The target is a Hedgehog/Intein (Hint) domain-containing protein from Paracoccaceae.

Target sequence: MTRSIHDSLLTRNTTCSSSIGATTLPIGTIIYTLDGALPVEYLSPGDRIVTRAGVKKLRGVLTNRSGFQLSFDRPEVFYADGAEIRAI

Starting antibody Fv, with heavy (HC) and light (LC) chains each numbered sequentially: VH: EVQLQQSGAELVKPGASVKLSCKASGYSFTDLTMYWVKQRPGQGPEWIGEIYVLNLKIKFNEKFKSKATLTVDKSSSTAYIQLSSLTSEDSAVYYCSSTVWDIETRTLYEYWGQGTTLTVSS VL: DVVMTQTPKFLLVSAGDRVTITCKASQSVDDDLAWYQQKPGQSPKLLIYYASNRYTGVPDRFTGSGYGTDFTFTISAVQAEDLAVYFCQQLDSVPRTFGGGTKLEIK

Every structure here, and every verdict on whether binding rises, falls or holds, is computed rather than measured.

## Step 1: HC S28E and R106Q

HC S28 in CDR-H1 has no stable target contact. HC R106 in CDR-H3 hydrogen-bonds to the target's F72 backbone and lies against its R74 and P75. After these substitutions, is the binder predicted to attach better?

No, far less well. No reliable complex emerges. The shorter glutamine may lose arginine's contacts, though the added glutamate could also contribute.

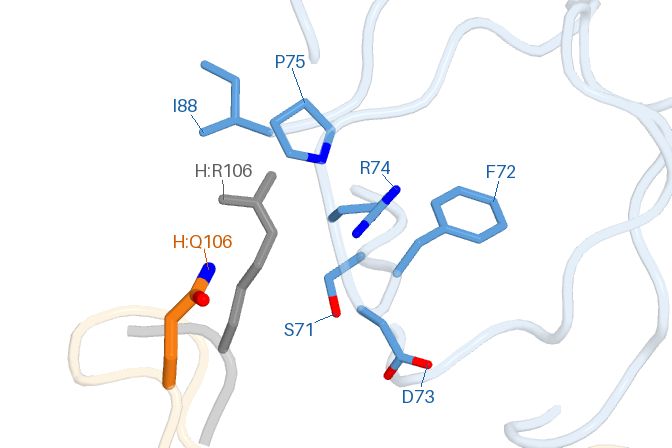
HC R106Q near target F72, R74 and P75, with the old side chain gray, the new one orange and target residues blue. Throughout, dashed lines are the polar contacts of just the one model drawn; the discussion ignores those that don't recur across predictions.

## Step 2: HC Y52A and V100I

HC Y52 in CDR-H2 rests on target S44 and P45, while HC V100 in CDR-H3 makes no lasting contact. Does this pair leave the modelled target more firmly bound?

No, much less firmly. The binder cannot be placed with confidence, plausibly because alanine removes the ring covering target P45.

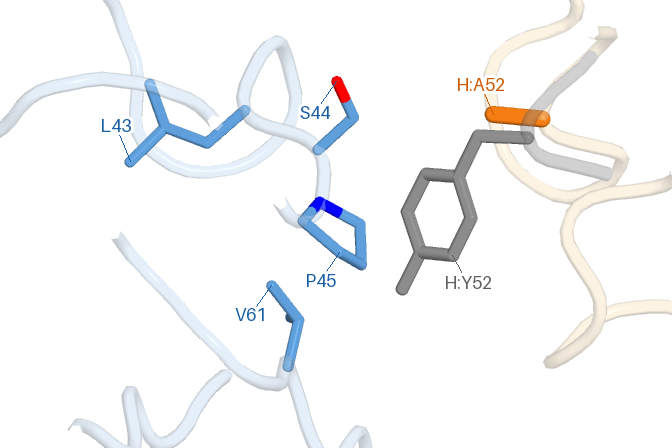
HC Y52A, overlaid on the earlier pose, beside target S44 and P45.

## Step 3: HC I103V and R106Y

In CDR-H3, HC I103 touches target L62 and S71, and HC R106 engages target F72, R74 and P75. Do these substitutions impair predicted binding?

No, they improve it, and this variant becomes the incumbent, the design on which further steps build. In a shifted pose, HC V103 keeps the same partners, while HC Y106 meets target D73 and I88. HC K57 gains a hydrogen bond to the target's Y42 backbone. A neutral ring may suit the surface near target R74 better than another positive charge, but neither substitution is tested alone.

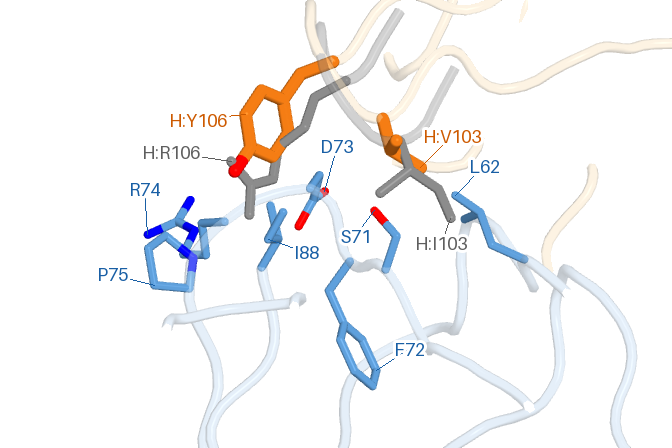
HC I103V and R106Y among target L62, S71, D73 and I88.

## Step 4: HC Y52F and W101F

HC Y52 covers target S44 and P45. HC W101 in CDR-H3 lies against target R59 and D73 and hydrogen-bonds to target S71. What happens to predicted affinity when both become phenylalanine?

It falls sharply, and the binding pose becomes uncertain. Both positions stay aromatic, so the likely losses are tryptophan's size, its ring NH or tyrosine's hydroxyl.

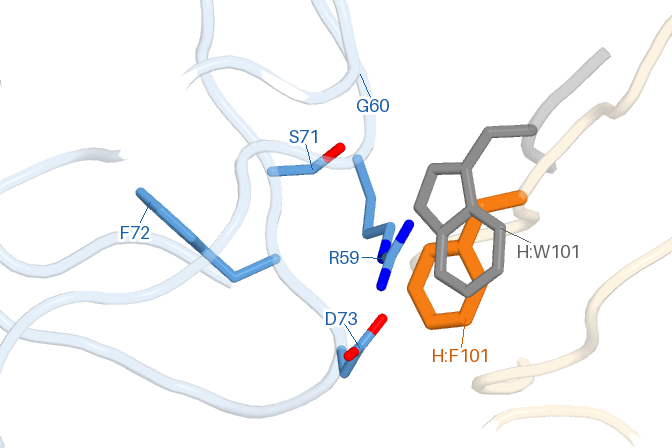
HC W101F beside target R59, S71 and D73.

## Step 5: HC W101Y and Y106M

HC W101 contacts target R59, S71 and D73, and HC Y106 touches target D73 and I88. How would you characterise this pair's computed effect on binding?

It is strongly unfavourable. No dependable pose shows why. Tyrosine may not reproduce tryptophan's hydrogen-bond geometry, and methionine gives up a flat packing surface.

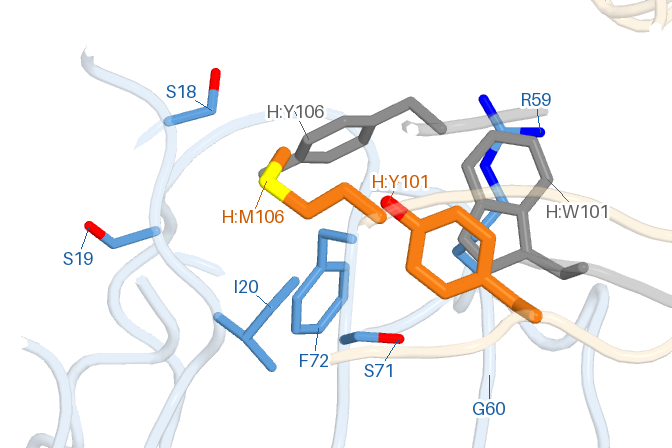
HC W101Y and Y106M with target R59, G60, S71 and F72.

## Step 6: LC D32E and S93A

LC D32 in CDR-L1 forms salt bridges with target K57 and R59, while LC S93 in CDR-L3 only grazes target R48. Is predicted binding enhanced in this variant?

No, it is essentially unaltered, and the incumbent stays. LC E32 keeps both bridges as the pose adjusts, and LC A93 makes no stable contact. Negative charge seems to matter more than exact length at LC 32.

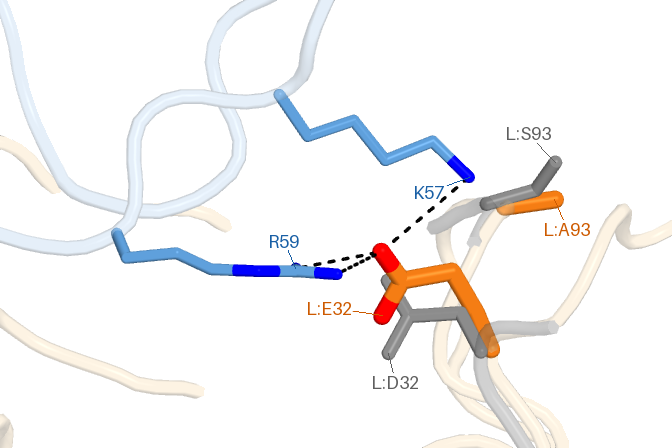
LC D32E and S93A near target K57 and R59, with the old binder overlaid on the new pose.

## Step 7: HC L54A and LC D31E

HC L54 in CDR-H2 leans on target T63. LC D31 in CDR-L1 sits near the like-charged target D73. Would you expect the binder to attach better after these substitutions?

No, it is predicted to attach less well. HC A54 no longer reaches the target, and LC E31 remains near target D73. The pair appears to sacrifice packing without relieving repulsion.

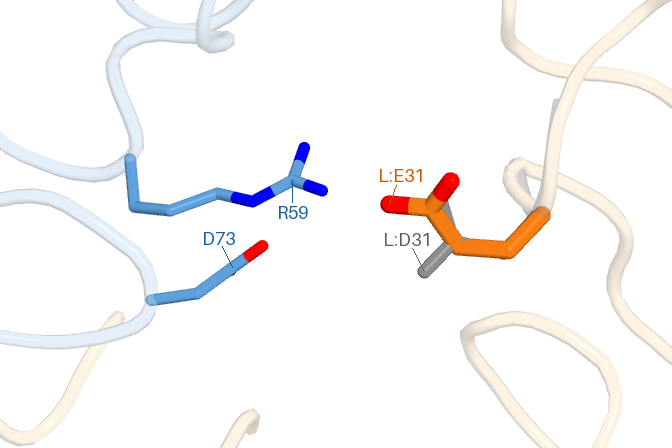
LC D31E near target R59 and D73, with the old binder overlaid on the new pose.

## Step 8: HC G26A and D31E

Neither CDR-H1 residue touches the target consistently. Is this variant predicted to hold the target more firmly than the incumbent does?

Yes, more firmly, and both substitutions carry forward. The new residues also lack stable contacts, but the pose moves: HC L54 reaches target V61 and HC K57 hydrogen-bonds to target S44, while some packing elsewhere is lost. The benefit may be indirect, through loop positioning.

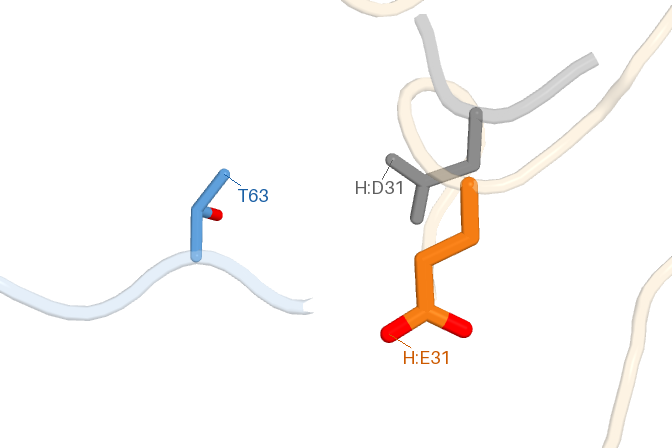
HC D31E shown with target T63.

## Step 9: HC W101R and LC D32N

HC W101 now rests on target R59 and G60 and bonds to target S71. LC D32 pairs with target K57 and R59. Do these substitutions impair modelled binding?

Yes, severely. No convincing complex forms. Adding a positive charge and removing a negative one beside target R59 probably turns attraction into repulsion.

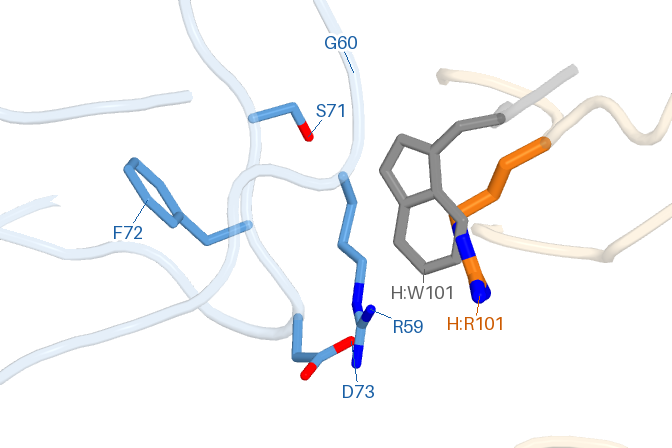
HC W101R, overlaid on the earlier pose, beside target R59, G60 and S71.

## Step 10: HC K57V and LC D92Q

HC K57 in CDR-H2 forms a salt bridge with target D47 and hydrogen-bonds to the target's S44 and Y42 backbone. LC D92 in CDR-L3 bridges to target R48 and K57. What happens to computed affinity with both charges removed?

It drops steeply, leaving no trustworthy pose. Neither replacement can form a salt bridge, a likely cause, though their separate costs are unknown.

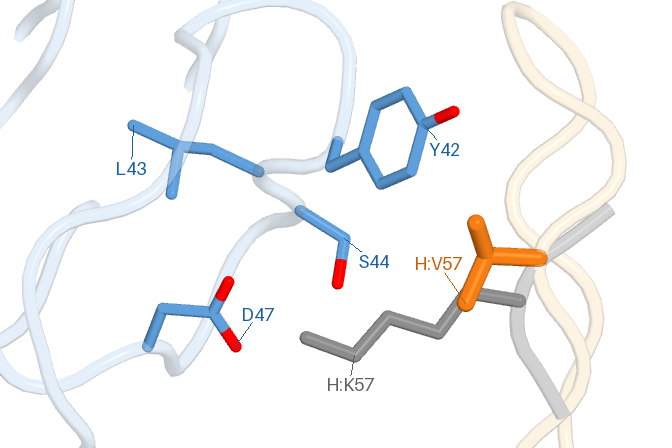
HC K57V near target Y42, S44 and D47.

## Step 11: HC W101N and LC D92E

HC W101 engages target R59, G60 and S71, while LC D92 pairs with target R48 and K57. What is this pair's predicted effect on binding?

Binding suffers greatly, and the pose is unresolved. Glutamate preserves the charge, so suspicion falls mainly on losing the broad tryptophan ring, although the longer acid may also fit poorly.

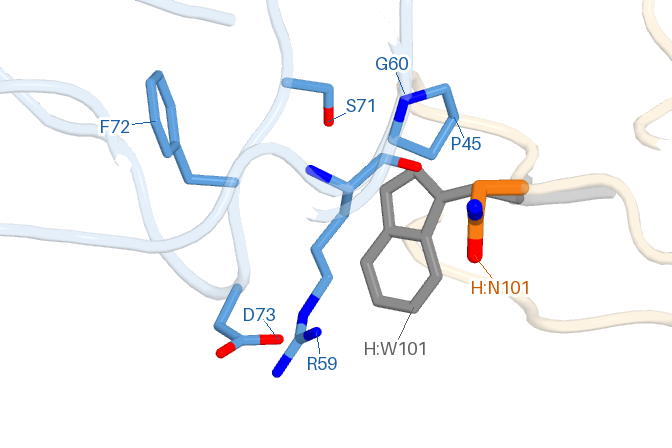
HC W101N, overlaid on the earlier pose, with target R59, G60 and S71.

## Step 12: HC Y106L and LC D92W

HC Y106 now lies against target D73 and P75, and LC D92 bridges to target R48 and K57. Does this variant enhance modelled binding?

No, it greatly diminishes it. HC L106 loses stable contact, and LC W92 rests on target R48 and V55 without the salt bridges. In the shifted pose, HC L54 also leaves target V61 and T63. Bulk seems a poor replacement for charge pairing here.

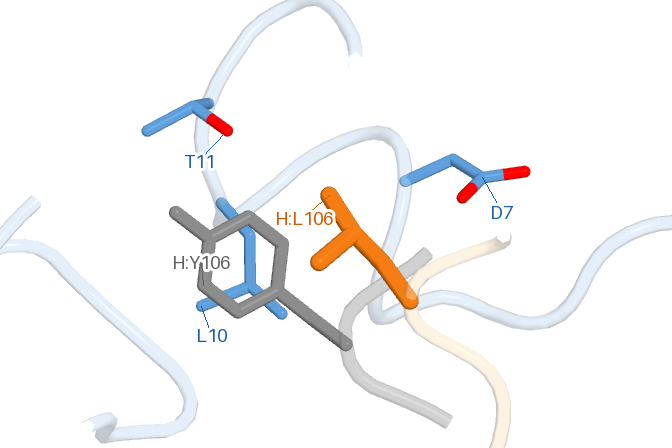
HC Y106L with target D7, L10 and T11, the old binder overlaid on the new pose.

## Step 13: HC V103P and E104K

In CDR-H3, HC V103 touches target L62, S71 and I88, while HC E104 has no regular target partner. Is attachment predicted to be better after these substitutions?

No, it is worse. HC P103 keeps target L62 and I88 but loses S71, and HC K104 finds no partner. Proline may distort the loop, or the charge reversal may act indirectly.

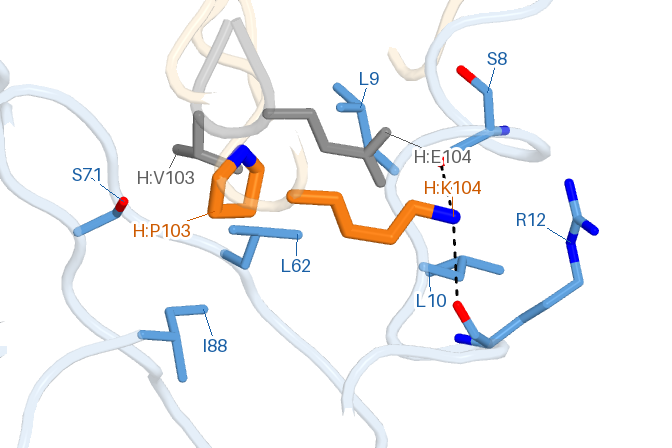
HC V103P and E104K with target R12, L62, S71 and I88.

## Step 14: HC Y52F and Y106P

HC Y52 covers target S44 and P45, and HC Y106 meets target D73 and P75. Does this pair leave the target more firmly bound in the prediction?

No, less firmly. HC F52 keeps its partners and adds target V61, but HC P106 loses stable contact and HC W101 loses its bond to target S71. This suggests that proline disturbs CDR-H3. Because HC F52 can still pack, HC W101F also looks the likelier cause in step 4.

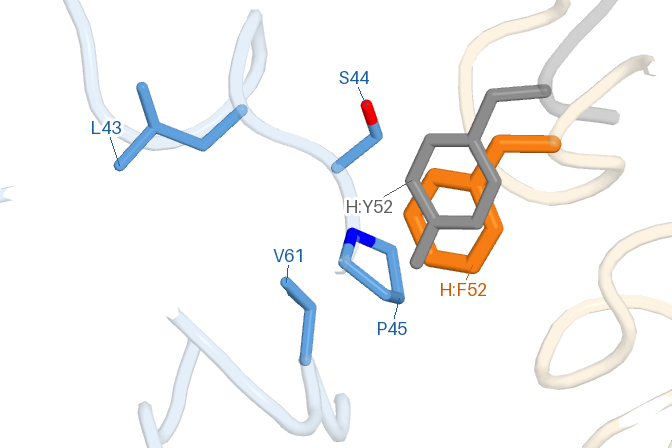
HC Y52F beside target S44, P45 and V61.

## Step 15: HC Y52L and LC Y50E

HC Y52 sits on target S44 and P45. LC Y50 in CDR-L2 lies against target R59 and hydrogen-bonds to it. Is computed binding impaired by replacing both rings?

Yes, badly, and no reliable pose remains. Although glutamate could attract target R59, aromatic packing at one or both sites seems to matter more.

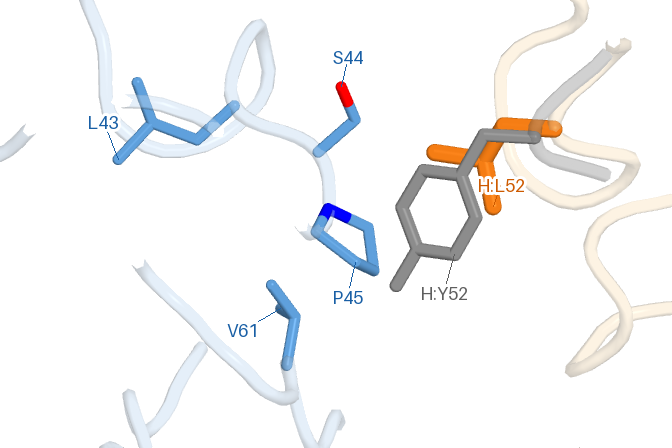
HC Y52L, overlaid on the earlier pose, near target S44 and P45.

## Step 16: LC L91V and R96K

Neither CDR-L3 residue has a persistent target contact. What happens to predicted affinity with these conservative substitutions?

It rises, and the variant becomes the incumbent. Both positions still lack stable contact. As the pose shifts, HC K59 gains a hydrogen bond to the target's P45 backbone, while HC K57 loses its bond to target Y42 and LC D31 loses a salt bridge to target R59. These exchanges do not clearly explain the gain.

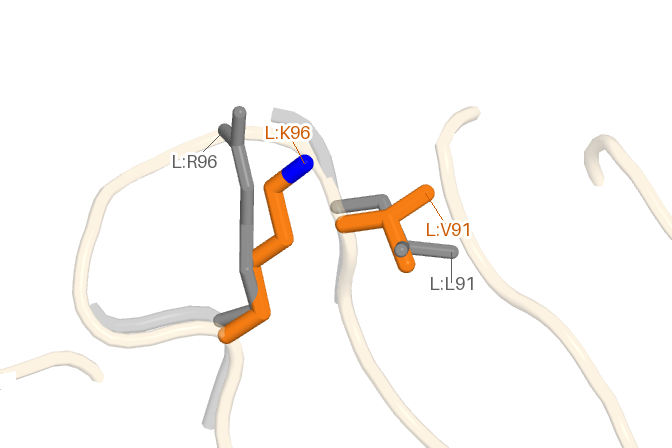
LC L91V and R96K, with no target residue close enough to draw.

## Step 17: HC Y52W and LC D32H

HC Y52 rests on target S44 and P45, and LC D32 pairs with target K57 and R59. How would you characterise the modelled effect of this pair?

It is very unfavourable, with no credible pose. Histidine removes the negative charge facing two basic residues, and tryptophan may be too large for the tyrosine's site.

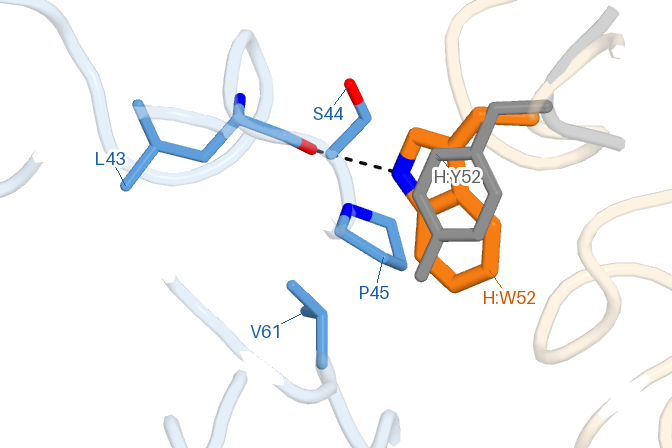
HC Y52W beside target L43, S44, P45 and V61.

## What the predictions favour

The best design comes from step 16 and carries HC G26A, D31E, I103V and R106Y with LC L91V and R96K. It is predicted to bind far better than the start, with moderate confidence in its interface.

Final sequence: VH: EVQLQQSGAELVKPGASVKLSCKASAYSFTELTMYWVKQRPGQGPEWIGEIYVLNLKIKFNEKFKSKATLTVDKSSSTAYIQLSSLTSEDSAVYYCSSTVWDVETYTLYEYWGQGTTLTVSS VL: DVVMTQTPKFLLVSAGDRVTITCKASQSVDDDLAWYQQKPGQSPKLLIYYASNRYTGVPDRFTGSGYGTDFTFTISAVQAEDLAVYFCQQVDSVPKTFGGGTKLEIK

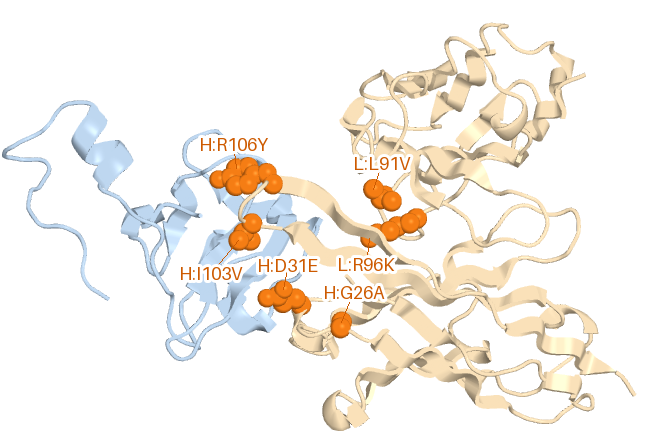
The final complex, with the target pale blue, the binder pale orange and substituted side chains as orange spheres.

The predictions favour matched charges: acids at LC 32 and 92 facing the target's R48, K57 and R59 patch, and lysines at HC 57 and 59 facing target D47. They also favour aromatic packing, with HC W101 and LC Y50 on target R59, HC Y52 on target S44 and P45, and HC Y106 along target D73 to P75 and I88. Aliphatic side chains suit HC 54, against target V61 and T63, and HC 103, against target S71 and I88. HC N55, never varied, bonds to the backbone of target E41 and L43.

Since substitutions come in pairs, individual preferences remain inferences. The predictions argue against replacing HC W101, neutralising the salt bridges, shortening HC L54, removing the rings at HC 52, HC 106 or LC 50, and putting proline at HC 103 or 106. Conservative changes just outside the contact surface are worth exploring.